# Nanobody substitutions against a BLUF domain-containing protein

The target was a BLUF domain-containing protein from Sphingomonadaceae.

Target sequence: MLDRWFYISTSRLDETDAERHVGDIVAISVQRNRSLEVTGALLFTGRHFAQYIEGPPAAIAALQESILQDPRHQDIGTIACGSYPTRHFLTWSLGYAGPSRFVASKVEGALTDALKNRQGGAQALLHMLEQFAFPGSS

Starting nanobody, numbered sequentially along the chain: QVQLVESGGGLVQPGGSLRLSCAASGFTFSSYGMTWVRQAPGKGPEWIAVIYPGGSIFRTDSTKGRFTISRDNAKNTLYLQMTSLKPEDTALYYCAKEDGFFLVIDYRGPGTQVTVSS

The predicted pose of the binder on its target:
Amino acid sequence: MLDRWFYISTSRLDETDAERHVGDIVAISVQRNRSLEVTGALLFTGRHFAQYIEGPPAAIAALQESILQDPRHQDIGTIACGSYPTRHFLTWSLGYAGPSRFVASKVEGALTDALKNRQGGAQALLHMLEQFAFPGSS
Amino acid sequence: QVQLVESGGGLVQPGGSLRLSCAASGFTFSSYGMTWVRQAPGKGPEWIAVIYPGGSIFRTDSTKGRFTISRDNAKNTLYLQMTSLKPEDTALYYCAKEDGFFLVIDYRGPGTQVTVSS
Repeated sequence: MLDRWFYISTSRLDETDAERHVGDIVAISVQRNRSLEVTGALLFTGRHFAQYIEGPPAAIAALQESILQDPRHQDIGTIACGSYPTRHFLTWSLGYAGPSRFVASKVEGALTDALKNRQGGAQALLHMLEQFAFPGSS
Repeated sequence: QVQLVESGGGLVQPGGSLRLSCAASGFTFSSYGMTWVRQAPGKGPEWIAVIYPGGSIFRTDSTKGRFTISRDNAKNTLYLQMTSLKPEDTALYYCAKEDGFFLVIDYRGPGTQVTVSS
């Protein structure tokens, strides 16, 4: 059985810091998550983070503790969690949905729907994570 | 404010053993996951292992069974016990503070050199 955690948070990074960190973050985080057997996607919009992670229960619990303590974001809201027999993602990746105002507006709508637990909101946001973190995969 | 200082590197023969230490200050050591990373000349960084506050340990397959990560929260110190060392283990080894979903390079030490050679 695998655990999963899907959350949204408000970034404390300014746009300049986010761009500086992205390349280094991807290189090491991909290796760490592979070794932890964690798959999923992280989406950064310039203002918010949204992440879906799945994997062995001990790995998910350890990452969740670290993410909740990370000072680079706040107001963390869980969209979904639980135990599941199969994975949604094959690997782990990060996507950036800025700075386009039109794209950011569509993503912000999905964030709001998911946080308000509107029907289909979590699934729509998950689809957006997939599109931004794994472009061209579908 | 965050300071991490590695020590214990050196020249060692193949098959030998070495214990690396990372002295931490400027933060509440016992509250964070701690990570070892290495970088060989001409290669990108390689994540080795992490130990979390709850005691959970995760490690890369290439050093599994030969390297053991541990911590002493009373001494604010992270350790990497290396055995059965090979020439391909030659690298700069550094520790890093785990900061959630981003493994931030800015919270790392300057590293300690390990050289495995006849």

Every structure and binding outcome described here came from computation rather than experiment.

## Trial 1: S30→R, Y52→F and G100→H

Binder S30 in CDR1 had no stable contact, Y52 in CDR2 rested against target A62, and G100 in CDR3 made a backbone hydrogen bond to target R32. Together, the substitutions were predicted to render the binder more potent, and this variant became the running best.

R30 found no steady partner, F52 added target L63, and H100 met target L63 and hydrogen-bonded to S66. Binder F101 and L103 gained backbone hydrogen bonds. Fuller coverage of the target helix around L63 probably helped, though no substitution was isolated.

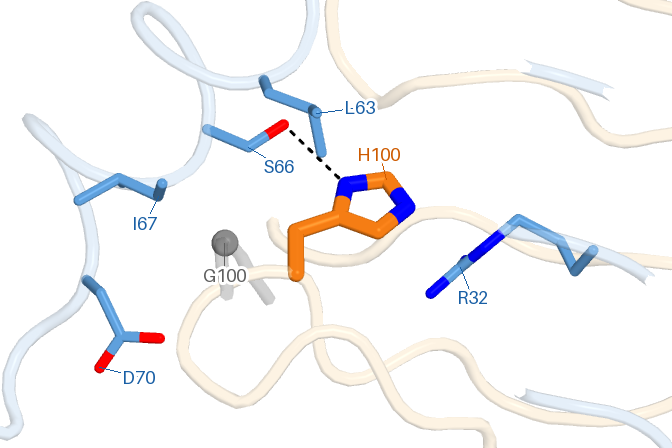
G100→H near target R32, L63 and S66, with the old side chain gray, the new one orange and target residues blue. Dashes in these pictures mark polar contacts in a single prediction; a bond that most other predictions lack is treated as absent in the text.

## Trial 2: S56→I, F101→L and L103→Y

Binder S56 grazed target A62, F101 lay against target F49, D70, R72 and H73, and L103 against target N33, I53 and W92. With these substitutions introduced, predicted binding held about steady, and the running best stayed.

I56 settled onto target A62, L101 lost target H73, and Y103 hydrogen-bonded to the backbone of target V38 but lost its backbone bond to N33. Gains and losses may have cancelled.

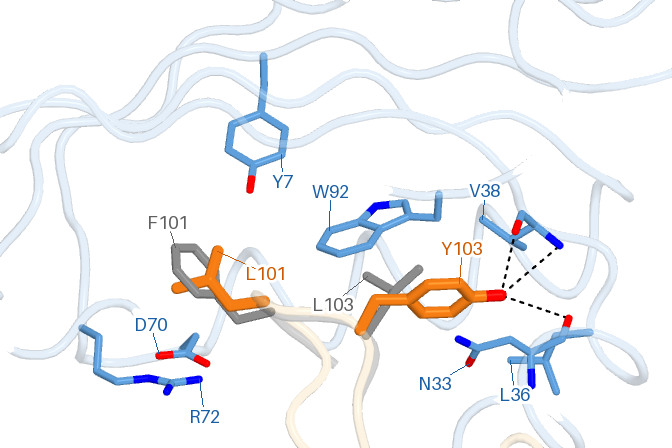
F101→L and L103→Y with target N33, V38, D70, R72 and W92.

## Trial 3: H100→S, F101→T and L103→D

Binder H100 touched target L63 and S66, while F101 and L103 reached target aromatics F49 and W92, respectively. The variant's modelled grip loosened sharply.

No reliable pose emerged. Replacing bulky side chains with small polar or charged ones plausibly removed hydrophobic packing.

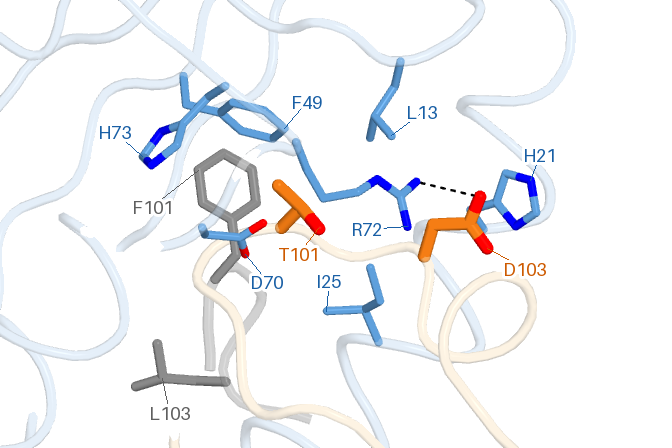
F101→T and L103→D with target F49, D70, R72 and H73.

## Trial 4: F58→L, F102→R and D106→N

Binder F58 covered target L36, A58, A59 and A62, F102 met target L42, F49, R72 and L94, and D106 brushed target R20 and I25. Predicted affinity was severely compromised.

The binder could not be placed with confidence. Losing aromatic rings from largely nonpolar patches was a possible cause.

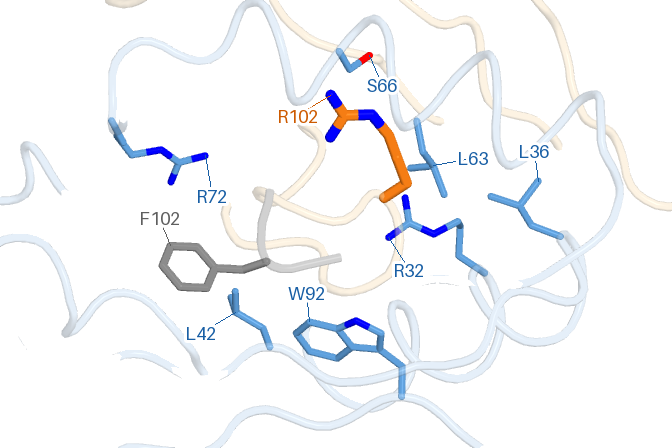
F102→R, laid onto the earlier design's pose, with target R32, L42, R72 and W92.

## Trial 5: E98→W and L103→Y

Binder E98 formed a salt bridge with target R32, and L103 made backbone hydrogen bonds to target R32 and N33. The variant behaved in the predictions as a much poorer binder.

Its pose was uncertain. Tryptophan could not keep the salt bridge, but the tyrosine may also have contributed.

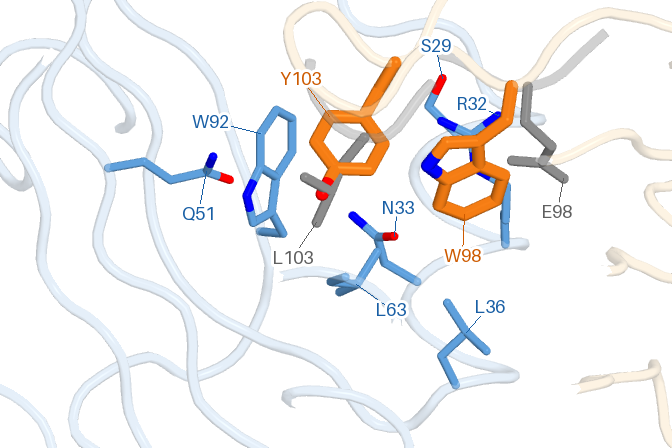
E98→W and L103→Y with target R32, N33 and W92.

## Trial 6: E98→D and L103→G

Binder E98 paired with target R32, while L103 nestled against target N33, I53 and W92. These substitutions were expected to leave the binder far less potent than the running best.

D98 kept the salt bridge, but G103 made only a backbone hydrogen bond to target S29, and the pose moved. The missing leucine side chain seemed the likelier cause.

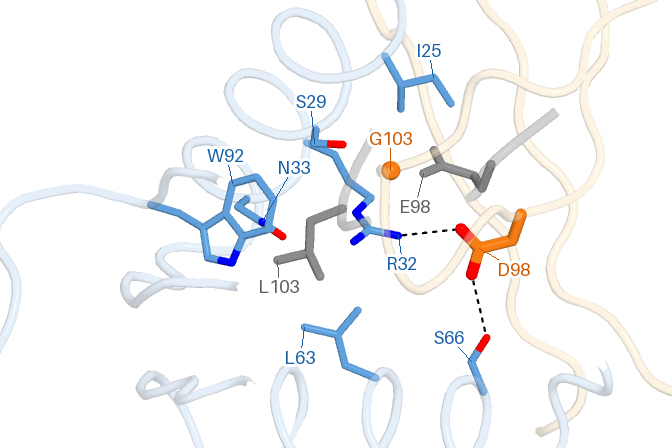
E98→D and L103→G with target S29, R32, N33 and W92.

## Trial 7: G54→E and F58→G

In CDR2, binder G54 skimmed target E65, and F58 spanned target L36 and the alanines at 58, 59 and 62. Introducing both substitutions gave much looser computed binding.

There was no dependable pose to inspect. Removing the ring may have uncovered a nonpolar patch, and the new glutamate may have repelled target E65.

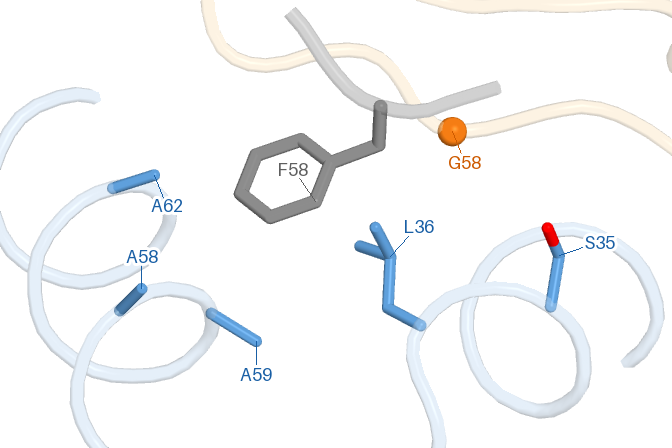
F58→G with target L36, A58, A59 and A62.

## Trial 8: F58→Y

This substitution added a hydroxyl to the binder ring lying over target L36, A58, A59 and A62. The predicted grip weakened greatly.

Y58 hydrogen-bonded to the backbone of target A59 but lost A58 and A62. Accommodating the polar group apparently cost more in packing than the bond returned.

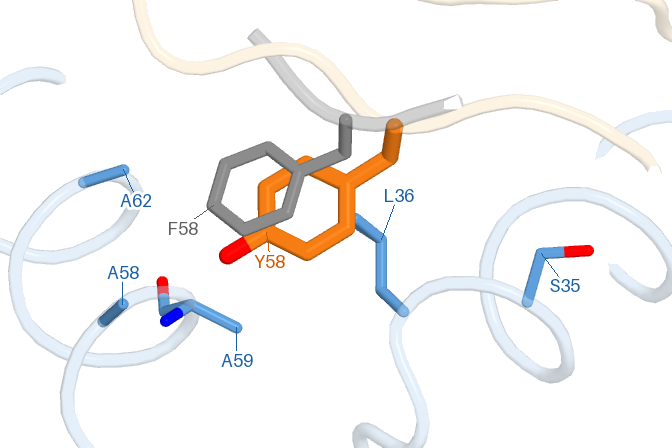
F58→Y with target L36, A58, A59 and A62.

## Trial 9: E98→D

Binder E98, the salt-bridge partner of target R32, was shortened by a methylene. Predicted affinity improved, and D98 was carried forward.

The bridge persisted. Binder F102 gained target H21 and a backbone hydrogen bond to W92, and binder L103 reached target L63, although H100 lost its packing against target S66. The shorter acid may have seated CDR3 better. The result also pointed to L103→G as the liability in trial 6.

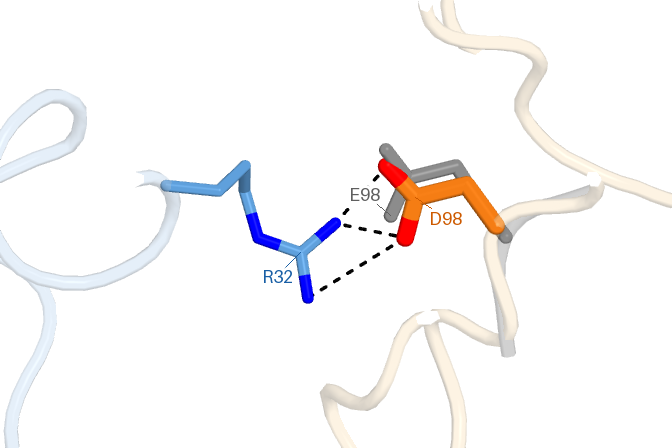
E98→D with target R32.

## Trial 10: S31→H

Binder S31 in CDR1 had no lasting contact with the target. The variant was modelled as roughly equivalent to the running best and was not kept.

H31 only brushed target P71, probably too lightly to matter.

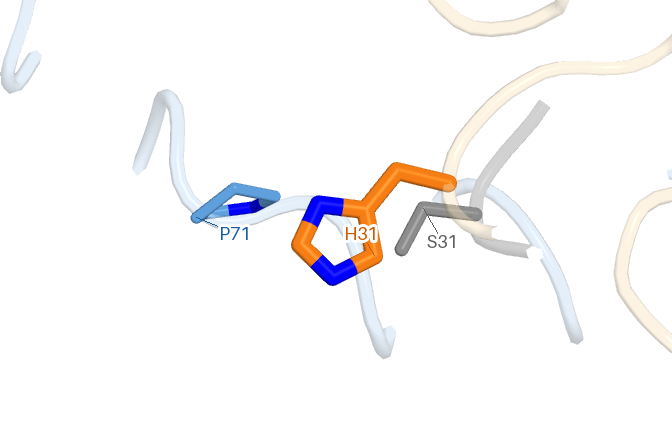
S31→H with target P71.

## Trial 11: F101→D

Binder F101 sat among target F49, I67, D70, R72 and H73, with a backbone hydrogen bond to Q51. Aspartate was predicted to render the binder far less potent.

The pose shifted, and D101 formed a salt bridge with target R32, hydrogen-bonded to N33 and touched W92. The new polar bonds apparently could not replace the ring's packing.

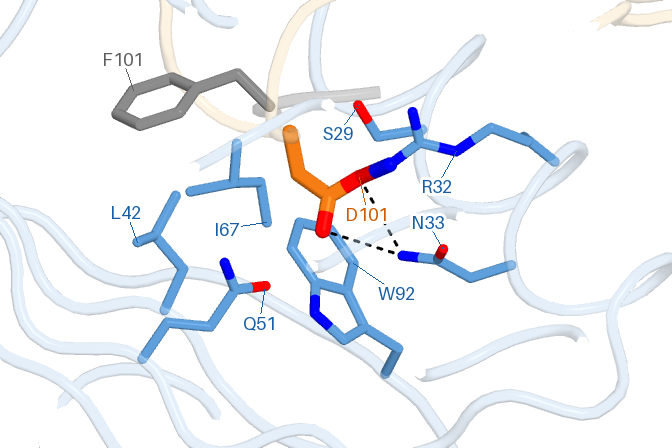
F101→D with target R32, N33, Q51, I67 and W92.

## Trial 12: F102→R

Binder F102 contacted target L13, H21, L42, F49, R72 and L94, with a backbone hydrogen bond to W92. With arginine introduced, predicted binding was looser.

In an altered pose, R102 met target I25, S29, W92 and L94 but lay near target R32, while binder K97 approached target R72. Repulsion between positive charges was a likely cost.

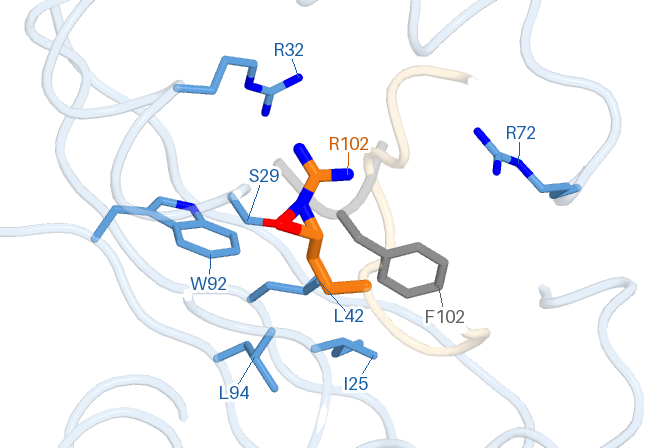
F102→R with target I25, S29, R32, W92 and L94.

## Trial 13: V104→H

Binder V104 made only glancing contact with target H21, S29, R32 and L94. The histidine variant's computed grip loosened.

H104 merely grazed target S29, and binder F102 and L103 lost their backbone hydrogen bonds to target W92 and R32, respectively. The larger side chain may have disturbed its neighbors in the loop.

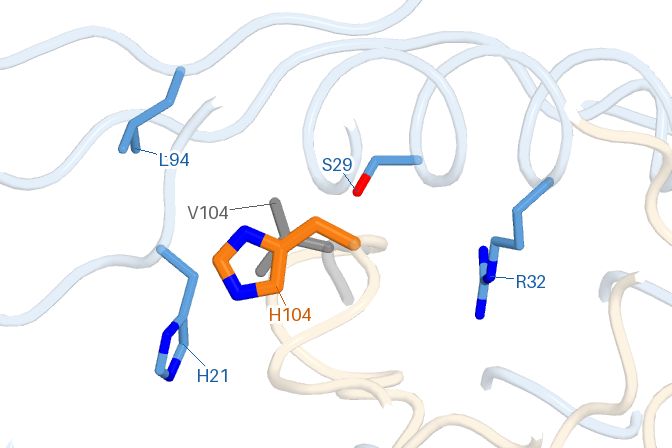
V104→H with target H21, S29, R32 and L94.

## Trial 14: H100→G and L103→G

Binder H100 and L103 both touched target L63, and L103 also engaged target R32, N33 and W92. Expected affinity was heavily compromised.

The glycines made only backbone hydrogen bonds, to target R32 and S29, and the pose changed. Lost packing and a more flexible loop were plausible causes.

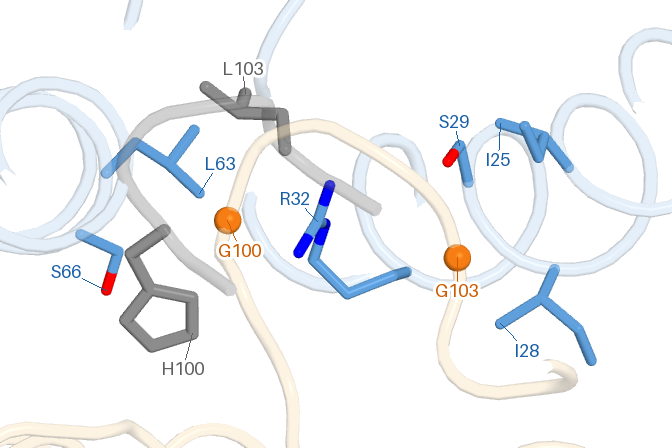
H100→G and L103→G, with the old binder laid onto the new pose, near target S29, R32 and L63.

## Trial 15: V104→L

Binder V104, in light contact with target H21, S29, R32 and L94, gave way to a longer aliphatic residue. The variant behaved as a weaker binder in the predictions.

L104 still only skimmed the target, and binder F102 again lost its backbone bond to target W92. As with histidine, the extra bulk may have distorted the loop.

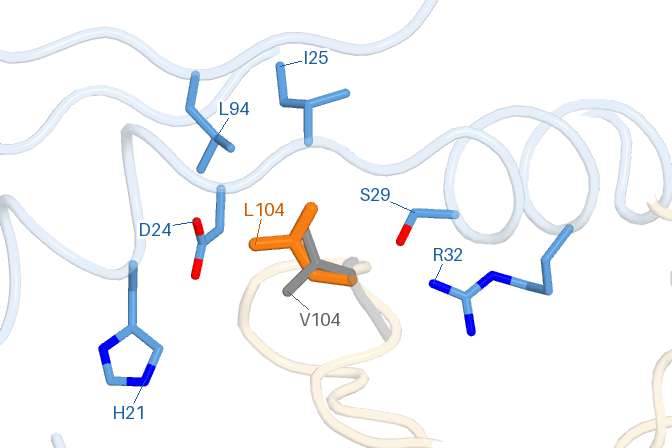
V104→L with target H21, D24, S29 and R32.

## Trial 16: L103→Y

Binder L103 fitted against target N33, L63 and W92, with backbone hydrogen bonds to R32 and N33. Tyrosine was predicted to make the binder much less potent.

The pose moved, leaving Y103 against target I28 alone, and binder F101 lost its bond to target Q51. Tyrosine had been tolerated in trial 2 alongside I56, E98 and L101, so its fit probably depended on the surrounding binder residues.

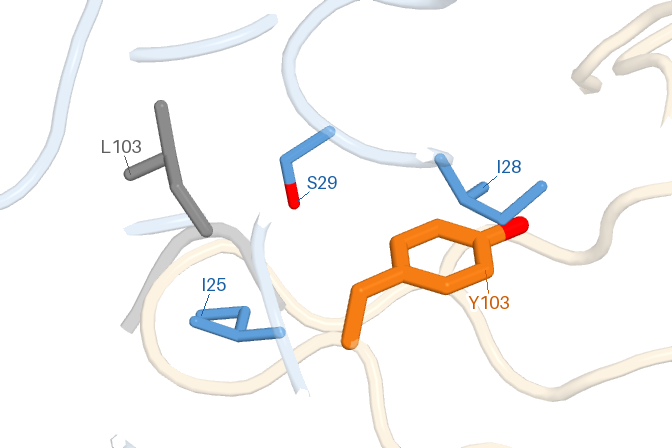
L103→Y, with the old binder laid onto the new pose, near target I25, I28 and S29.

## Trial 17: D106→P

Binder D106, late in CDR3, scarcely reached target H21. Introducing proline gave looser modelled binding.

P106 brushed target I25, while binder H100 lost target L63 and F101 lost its backbone bond to target Q51. Proline's backbone constraint may have been transmitted along the loop.

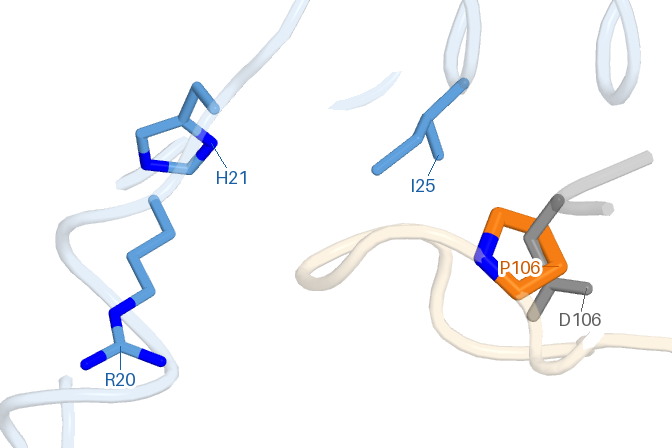
D106→P with target R20, H21 and I25.

## Trial 18: S31→H and F102→P

Binder S31 had no steady partner, whereas F102 lay among target L13, H21, L42, F49, R72 and L94. The predicted grip tightened, and the variant became the running best.

In a shifted pose, P102 rested against target I25, S29, W92 and L94, and H31 grazed target Q69. Binder Y32, P45 and F52 gained target P71, D24 and S66, respectively, and binder D99 moved away from the like charge of target D70.

Since S31→H alone had changed little, proline probably drove the gain. It reached the same patch as arginine had in trial 12, without bringing a positive charge near target R32.

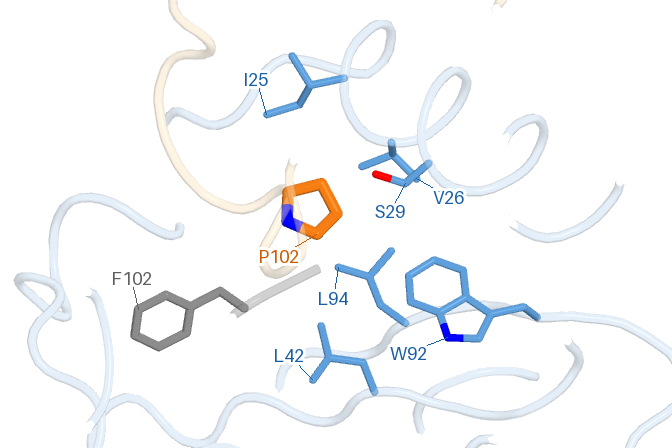
F102→P, with the old binder laid onto the new pose, near target I25, S29, W92 and L94.

## The design with S30→R, S31→H, Y52→F, E98→D, G100→H and F102→P

The best design overall combined trials 1, 9 and 18. It had a confidently modelled interface and was predicted to bind far better than the starting nanobody.

Final sequence: QVQLVESGGGLVQPGGSLRLSCAASGFTFRHYGMTWVRQAPGKGPEWIAVIFPGGSIFRTDSTKGRFTISRDNAKNTLYLQMTSLKPEDTALYYCAKDDHFPLVIDYRGPGTQVTVSS

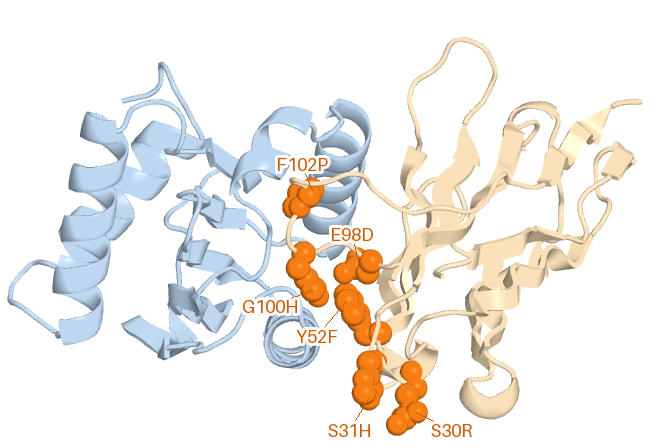
The whole final complex, with the target pale blue, the binder pale orange and side chains that differ from the start as orange spheres.

## What the predictions favored

CDR3 carried much of the interface. The predictions favored a short acid at binder position 98 against target R32, and in the final pose binder D99 also paired with target R72. H100, never introduced alone, hydrogen-bonded to target S66.

Positions 101 to 103 suited nonpolar side chains: phenylalanine at 101 against target L42, F49 and H73, proline at 102 against target W92 and L94, and leucine at 103, which ended up beside target H21, F44 and F49. Valine at 104 fared better than the larger residues tried.

In CDR2, the predictions favored phenylalanine at 58 over target L36, A59 and A62, with binder F52 covering adjacent surface. Framework residues V37, P45 and W47 lay against the target helix bearing I28 but were never varied.

The predictions argued against aspartate at 101, arginine at 102, glycine at 103, tyrosine introduced alone at 58 or 103, and proline at 106. New polar bonds generally failed to offset lost nonpolar packing. Most of these preferences were established before the last pose shift and may differ in the final geometry.